Q: The target is a cytochrome c domain-containing protein from Pseudomonadota, and the binder is an antibody Fv.

Target sequence: MKRPPARAMLFVLAAGAALENAAAGDRELGEYLSTECVTCHRASGAAQGIPKITGWPEDQFIAVMNAYKDKQRDNPVMQTIAGRLEAGDIAALAAYFRTQK

Starting design: VH: QVQLVQSGAEVKKPGASVKVSCKAFGYTFTDHSIHWVRQAPGQGLEWVGWIQPESGYTNYAQKFQGRVTMTRDTSISTAYMELSRLRSDDTAVYYCARLNHWFFGSQFLAYWGQGTMVTVSS VL: DIQMTQSPSSVSASVGDRVTIACRASQSVGIFLNWYQQRPGKAPQLLIYATDNLQSGVPSRFSGSGSGTDFTLTINSLQPEDFATYYCQQDLRASYTFGGGTKLEIK

Here is the predicted structure of the unmutated complex.
Amino acid sequence: MKRPPARAMLFVLAAGAALENAAAGDRELGEYLSTECVTCHRASGAAQGIPKITGWPEDQFIAVMNAYKDKQRDNPVMQTIAGRLEAGDIAALAAYFRTQK
Amino acid sequence: QVQLVQSGAEVKKPGASVKVSCKAFGYTFTDHSIHWVRQAPGQGLEWVGWIQPESGYTNYAQKFQGRVTMTRDTSISTAYMELSRLRSDDTAVYYCARLNHWFFGSQFLAYWGQGTMVTVSS
Amino acid sequence: DIQMTQSPSSVSASVGDRVTIACRASQSVGIFLNWYQQRPGKAPQLLIYATDNLQSGVPSRFSGSGSGTDFTLTINSLQPEDFATYYCQQDLRASYTFGGGTKLEIK
Repeated sequence: MKRPPARAMLFVLAAGAALENAAAGDRELGEYLSTECVTCHRASGAAQGIPKITGWPEDQFIAVMNAYKDKQRDNPVMQTIAGRLEAGDIAALAAYFRTQK
Repeated sequence: QVQLVQSGAEVKKPGASVKVSCKAFGYTFTDHSIHWVRQAPGQGLEWVGWIQPESGYTNYAQKFQGRVTMTRDTSISTAYMELSRLRSDDTAVYYCARLNHWFFGSQFLAYWGQGTMVTVSS
Repeated sequence: DIQMTQSPSSVSASVGDRVTIACRASQSVGIFLNWYQQRPGKAPQLLIYATDNLQSGVPSRFSGSGSGTDFTLTINSLQPEDFATYYCQQDLRASYTFGGGTKLEIK
């Protein structure tokens, strides 16, 4: 599917709760949010033991992120990061990362 | 070398408390949680809980909530597990262990202490 | 808490046999399932992590499979040193529960 330009992506985030963008933009929201994830979850992070997060089934990604958010999965850094994400953000990231390599 | 060294065996009476220590070597103590696992004689492994040394945050298995307290002293790289109101079925070997949670999403217990036998008898 | 159920609780087998051990979770744990081996008088040692990844130094006769709620440990061509108790454990979320264990006795 065609991705909107960066300005449309920013409008989607600014409109946040807008219904016409929520379903169609889940992967687009996930792509936008993912830029902060990839600073650690890239090849350089692998040298520090930080796992690859691409290609996971959405339900497994969501379950892991929710476990971090609930402080039921160990790792203080990931608990802090997950704690700042809303459920919709986690779902969007899951949709995006499922399709990535 | 990551190494976890535990305090020695304890004999306690019912109703007492026990405090087991676990001294960590070979890594930065505050970077990794210490987990506690117990095993009654002839029985299976039972997860007790963890402590995150930097924050002091703890997570306890429901079965032990209200009887277990996990603490640490970061100046000596040592974690503690205290179990109160002991009863005979608390007789077990108590292990401390550390995750190797830098592998792809897996959080397995990679490093184990030698175990501390706690015997509760009247 | 996620309950982990192992079967059988014990098995007797001969050297060279193939043994399978089952582990079932009360709710899905995805691939987040580990297997440990414990020899008598020793602390447990990791055997397999994330369902089917052998820990370094583990012989290839060990394998794991499954996903979600149903998992299997397989030992092909059983050896005398495989006499031990085997535990599954989920590591998706706390409590990081163990199965009840399977004691493997070699005749």

How does this design sit on the target?

A: The complexes are computer models, so both structures and outcomes are predictions rather than measurements. Numbering runs sequentially along each chain; binder residues carry VH or VL, and unmarked ones are the target's.

Both chains meet the target loop from Lys71 to Asp74. VH Trp50 lies against it, while VH Ser33 and VH Gln52 hydrogen-bond to Asp74. VL also covers the neighboring helix, where VL Arg93 forms a salt bridge with Asp70. This design is the first template, the running best against which each candidate is compared.

Q: What happens with arginine in place of VH Ser33 and tyrosine in place of VH Trp102?

A: The serine bonds to Asp74, and the tryptophan grazes Asn75. The candidate ranks far lower, with no reliable pose to inspect. Arginine may be too long for the serine's space, but the two changes cannot be separated.

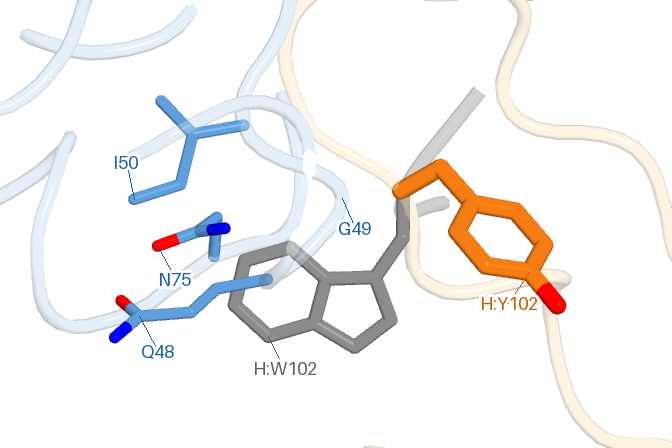
Tyrosine (orange) in place of VH Trp102 (gray), laid onto the template's pose, with target Gln48, Gly49, Ile50 and Asn75 in blue. Only one of the repeated predictions is pictured each time, with dashes for its possible hydrogen bonds; only those that persist from model to model count as bonds in the text.

Q: And phenylalanine in place of VL Gly30?

A: This CDR-L1 glycine only brushes Gln60. The candidate ranks far higher and becomes the template. The ring rests against Asp59, Gln60 and Ala63, probably helping by covering helix surface that glycine, with no side chain, leaves open.

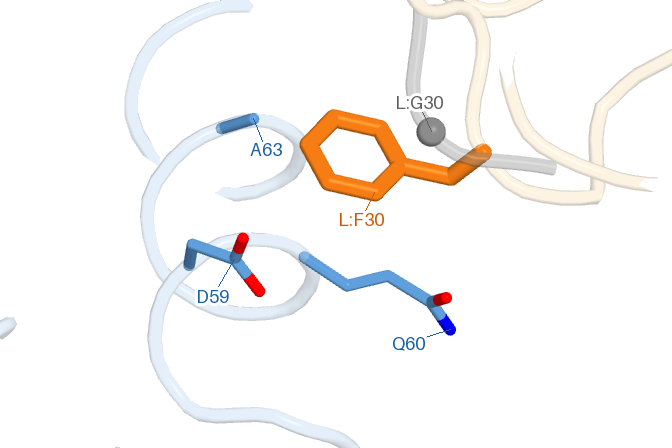
Phenylalanine in place of VL Gly30, with target Asp59, Gln60 and Ala63.

Q: What about tyrosine in place of VH Ser33 with tryptophan in place of VL Phe32?

A: The serine holds Asp74, and the phenylalanine touches Trp56, Gln60 and Val64. This pair ranks far lower. The tyrosine contacts Asp74 and bonds to Gln79 and the Lys71 backbone, while the tryptophan meets Pro51 and Trp56. The binder shifts, and VH Gln52 loses its Asp74 bond and Pro76 contact, suggesting that added bulk disturbs the fit around the loop.

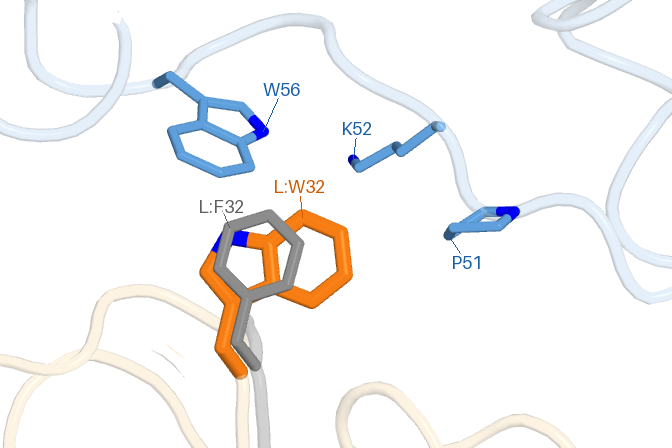
Tryptophan in place of VL Phe32, with the template laid onto the new pose beside target Pro51, Lys52 and Trp56.

Q: How does glycine in place of VH Trp102 fare?

A: In the current template, this CDR-H3 tryptophan leans on Gly49. The ranking is about the same, so the template stays. Glycine just reaches Pro51, and the pose moves, trading some contacts for others. The large ring appears dispensable.

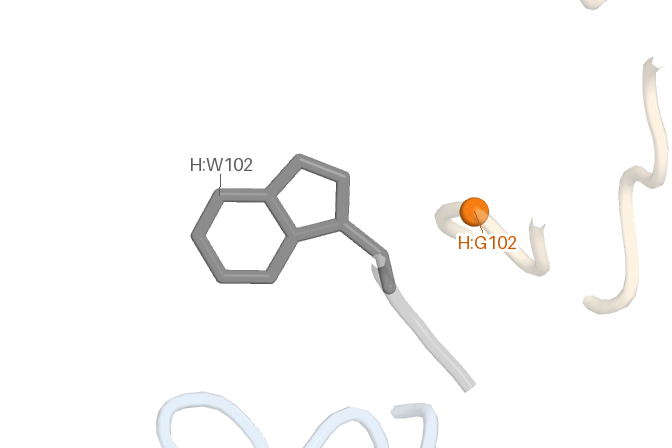
Glycine in place of VH Trp102, with the template laid onto the new pose.

Q: What does leucine in place of VH Asn59 do?

A: The asparagine, in CDR-H2, hydrogen-bonds to the Lys71 backbone. The candidate ranks about level and is not kept. Leucine's side chain cannot make that bond but rests against Gln72, which may offset the loss.

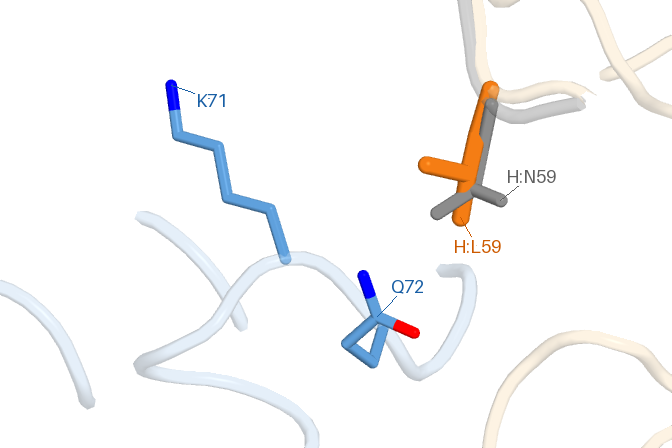
Leucine in place of VH Asn59, with target Lys71 and Gln72.

Q: What about glycine in place of VL Arg93 and arginine in place of VL Tyr96?

A: In CDR-L3, the existing arginine pairs with Asp70 and lies along Ala67 and Gln72, while the tyrosine bonds to the Asp74 backbone. The candidate ranks far lower and has no dependable pose. Losing either set of contacts could be responsible.

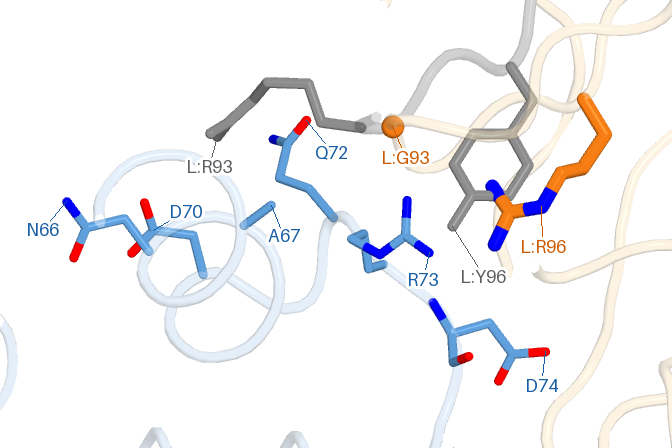
Glycine in place of VL Arg93 and arginine in place of VL Tyr96, with target Ala67, Asp70, Gln72 and Asp74.

Q: And aspartate in place of VH Phe104?

A: This CDR-H3 ring sits against the nonpolar Ile50, Pro51 and Met78. Aspartate ranks higher and enters the template. It still touches Pro51, contacts and hydrogen-bonds to Tyr68, and forms a salt bridge with Arg73. The likely advantage is that a carboxylate can engage a hydroxyl and a positive charge beside that greasy patch.

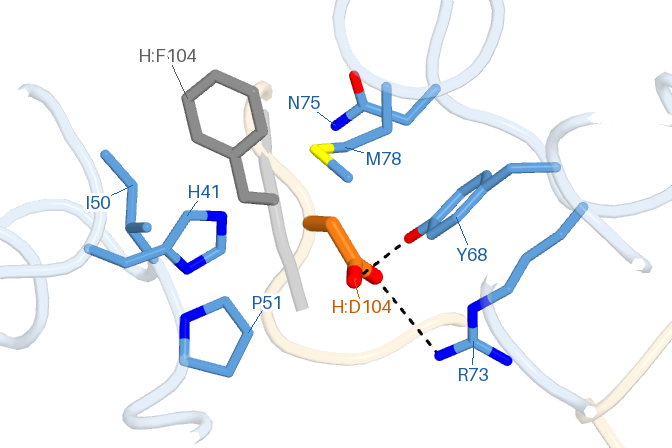
Aspartate in place of VH Phe104, with target Ile50, Pro51, Tyr68, Arg73 and Met78.

Q: What follows from leucine in place of VH Asp104?

A: The aspartate engages Pro51, Tyr68 and Arg73. Leucine ranks lower, so aspartate stays. Only a faint contact with Pro51 survives; leucine has a similar branched shape, so the missing polar interactions probably explain the drop.

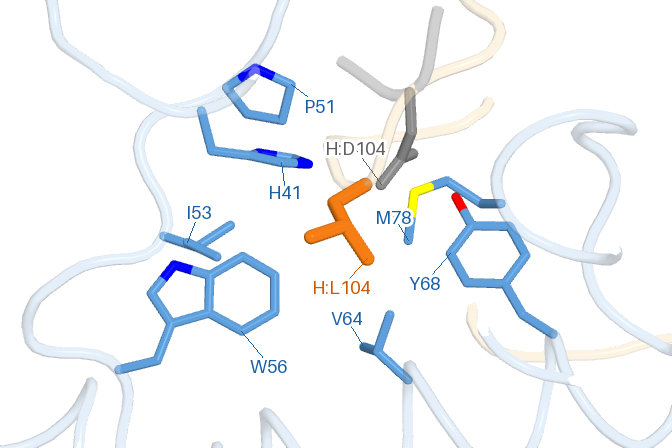
Leucine in place of VH Asp104, with target Pro51, Trp56, Tyr68 and Met78.

Q: How about arginine in place of VH Trp50 with asparagine in place of VH Asp104?

A: The tryptophan spans Gln72, Arg73 and Asp74, and the aspartate bonds to Tyr68 and Arg73. Together the changes rank lower. Arginine gains a salt bridge with Asp74 and a bond to the Lys71 backbone, but VH Gln52 and VL Tyr96 lose their bonds to Asp74. The uncharged asparagine merely skims Pro51 and Trp56. The new salt bridge apparently does not repay these losses.

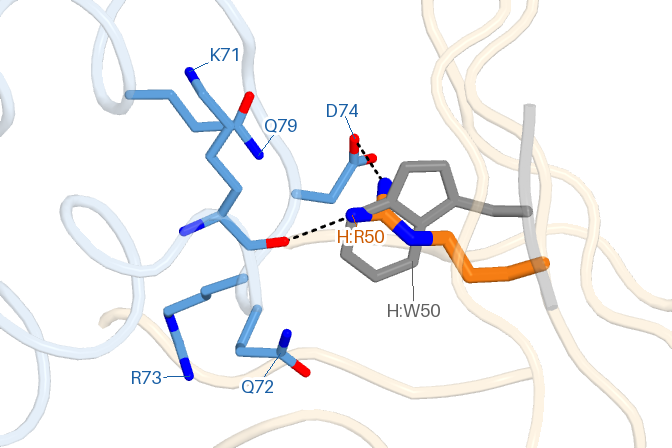
Arginine in place of VH Trp50, with target Lys71, Gln72, Arg73 and Asp74.

Q: And asparagine in place of VL Ala94?

A: The alanine touches Gln72, and their backbones share a hydrogen bond. This candidate ranks lower. Asparagine preserves both contacts, but neighboring VL Arg93 loses its salt bridge with Asp70, so the cost may be indirect.

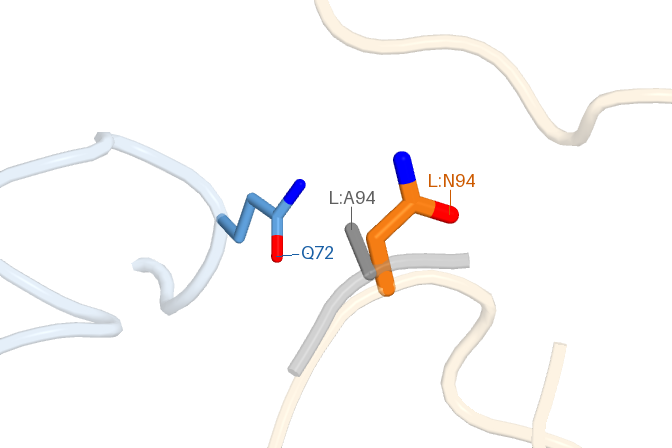
Asparagine in place of VL Ala94, with target Gln72.

Q: What happens with glycine in place of VH Trp102 and proline in place of VL Arg93?

A: The tryptophan's backbone now bonds to Asn75, and the arginine meets Ala67, Asp70 and Gln72. The result ranks far lower, without a trustworthy pose. Since the glycine alone is neutral on an earlier template, suspicion falls on proline, which removes the charge and constrains the backbone.

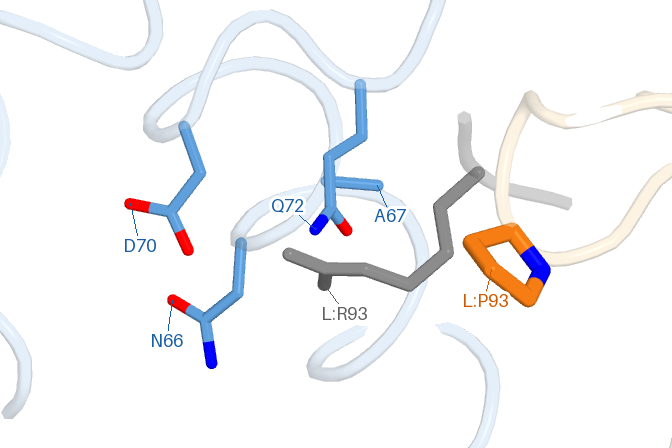
Proline in place of VL Arg93, with target Asn66, Ala67, Asp70 and Gln72.

Q: What about glutamate in place of VH Gln107 and glycine in place of VL Arg93?

A: The glutamine lies against Arg73 and Asp74, bonding to the latter's backbone; the arginine pairs with Asp70. This combination ranks far lower, and its pose is uncertain. It plausibly suffers from adding negative charge near one target aspartate while removing positive charge near another, though neither change is isolated.

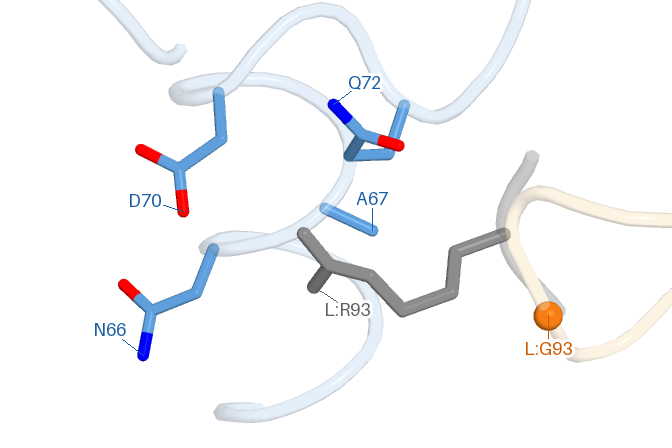
Glycine in place of VL Arg93, with target Asn66, Ala67, Asp70 and Gln72.

Q: How does phenylalanine in place of VH Tyr57 compare?

A: The tyrosine rests on Lys71 and hydrogen-bonds to its backbone. The ranking hardly moves, and the template is unchanged. Phenylalanine keeps the ring contact without the bond, suggesting that the hydroxyl contributes little.

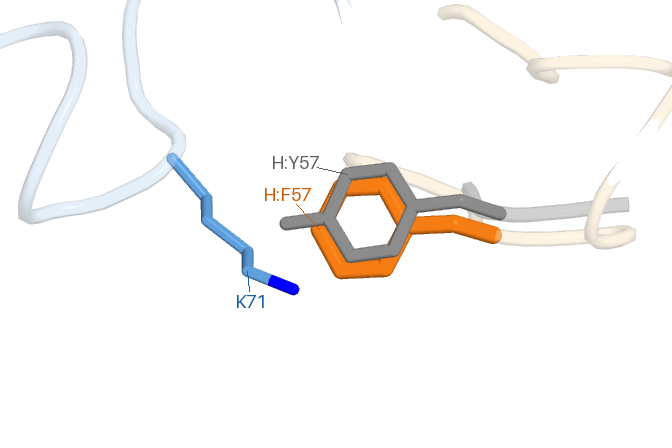
Phenylalanine in place of VH Tyr57, with target Lys71.

Q: And leucine in place of VH Pro53 with serine in place of VH Trp102?

A: The proline, in CDR-H2, has no consistent target contact, and the tryptophan's backbone bonds to Asn75. The candidate ranks higher, so both changes carry forward. Leucine likewise makes no lasting contact, and serine only grazes Gly49 and Pro51. The contacts do not explain the gain, and neither change can take the credit alone.

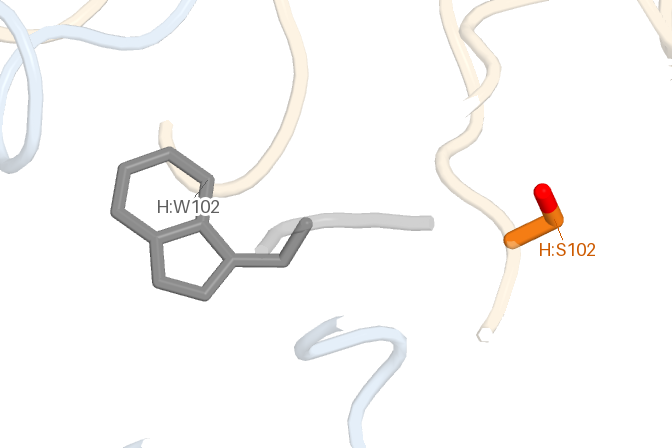
Serine in place of VH Trp102, with the template laid onto the new pose.

Q: What comes of tyrosine in place of VH Ser33 and glycine in place of VH Gln107?

A: Both existing residues hydrogen-bond to Asp74, and the glutamine also touches Arg73. The pair ranks far lower. Tyrosine meets Asp74 and Pro76 and bonds to Gln79, while glycine makes no stable contact. The binder moves, and VH Gln52 loses its bonds to Asp74 and Gln79. Dismantling the network around Asp74 is the likely cause.

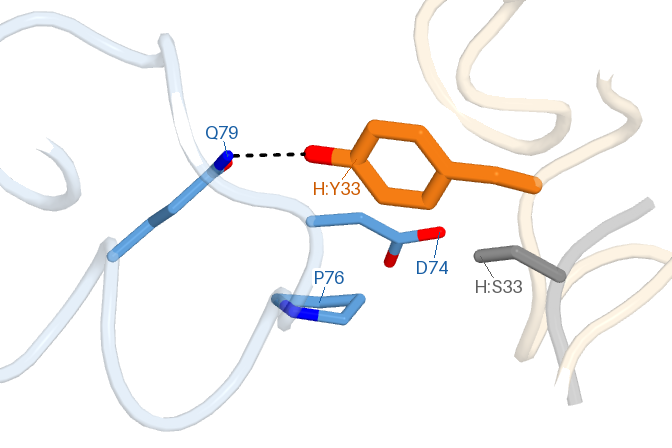
Tyrosine in place of VH Ser33, with target Asp74, Pro76 and Gln79.

Q: What about asparagine in place of VH His101 and leucine in place of VH Phe103?

A: The histidine lightly touches Gly49, Asp74 and Asn75. The phenylalanine contacts Ala46 and Lys52, bonding to the latter backbone to backbone. The candidate ranks about equal and is not adopted. Asparagine brushes Gly49, while leucine contacts Ala46 and Gly49 and retains the backbone bond, which may be why little changes.

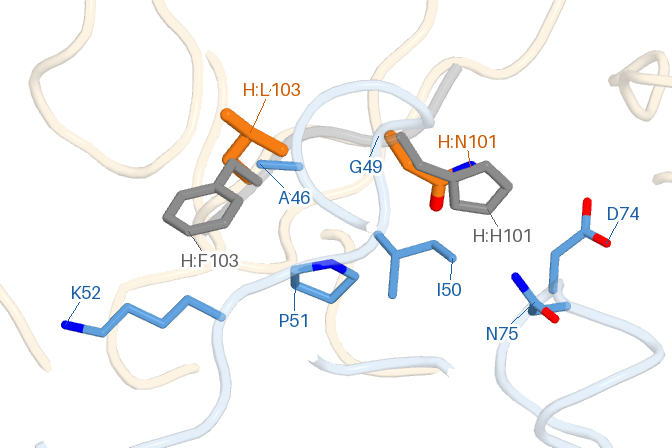
Asparagine in place of VH His101 and leucine in place of VH Phe103, with target Ala46, Gly49, Lys52 and Asn75.

Q: Which design ranks highest overall?

A: It has phenylalanine in place of VL Gly30, aspartate in place of VH Phe104, leucine in place of VH Pro53 and serine in place of VH Trp102. It ranks far higher than the start, with a confidently predicted interface.

Final design: VH: QVQLVQSGAEVKKPGASVKVSCKAFGYTFTDHSIHWVRQAPGQGLEWVGWIQLESGYTNYAQKFQGRVTMTRDTSISTAYMELSRLRSDDTAVYYCARLNHSFDGSQFLAYWGQGTMVTVSS VL: DIQMTQSPSSVSASVGDRVTIACRASQSVFIFLNWYQQRPGKAPQLLIYATDNLQSGVPSRFSGSGSGTDFTLTINSLQPEDFATYYCQQDLRASYTFGGGTKLEIK

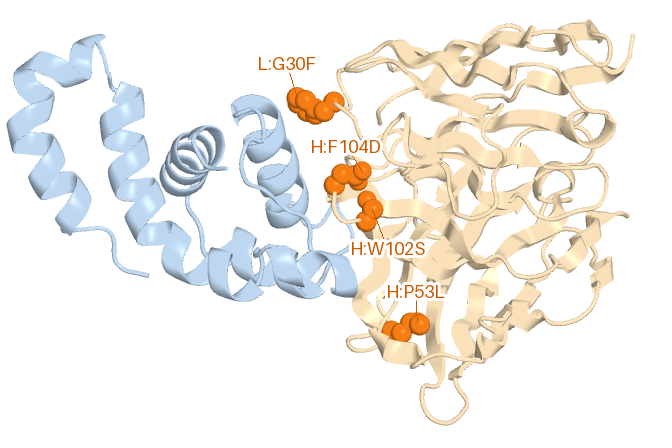
The whole final complex, with the target pale blue, the binder pale orange and side chains that differ from the start as orange spheres.

Q: What does this target want from a binder?

A: The predictions favor a close polar fit around Asp74, with hydrogen bonds from VH Ser33, VH His35 and VH Gln52, and bonds to its backbone from VH Gln107 and VL Tyr96. The broad ring of VH Trp50 covers the loop, while backbone groups from both CDR3 loops hold Arg73.

Along the helix, they favor an aromatic ring at VL 30, a positive VL Arg93 facing Asp70, and a small VL Ala94. At VH 104, aspartate outranks phenylalanine and leucine, although its bonds to Tyr68 and Arg73 are not among the final model's contacts. VH Leu53 and VH Ser102 are favored as a pair, for unclear reasons, and VH positions 57, 59, 101 and 103 tolerate the changes tried.

They disfavor bulky residues at VH 33 and replacing VL Arg93, VH Gln107 or VH Trp50, though that evidence comes entirely from paired changes. Overall, the predictions favor covering more of the helix while preserving the bonds to Asp70 and Asp74.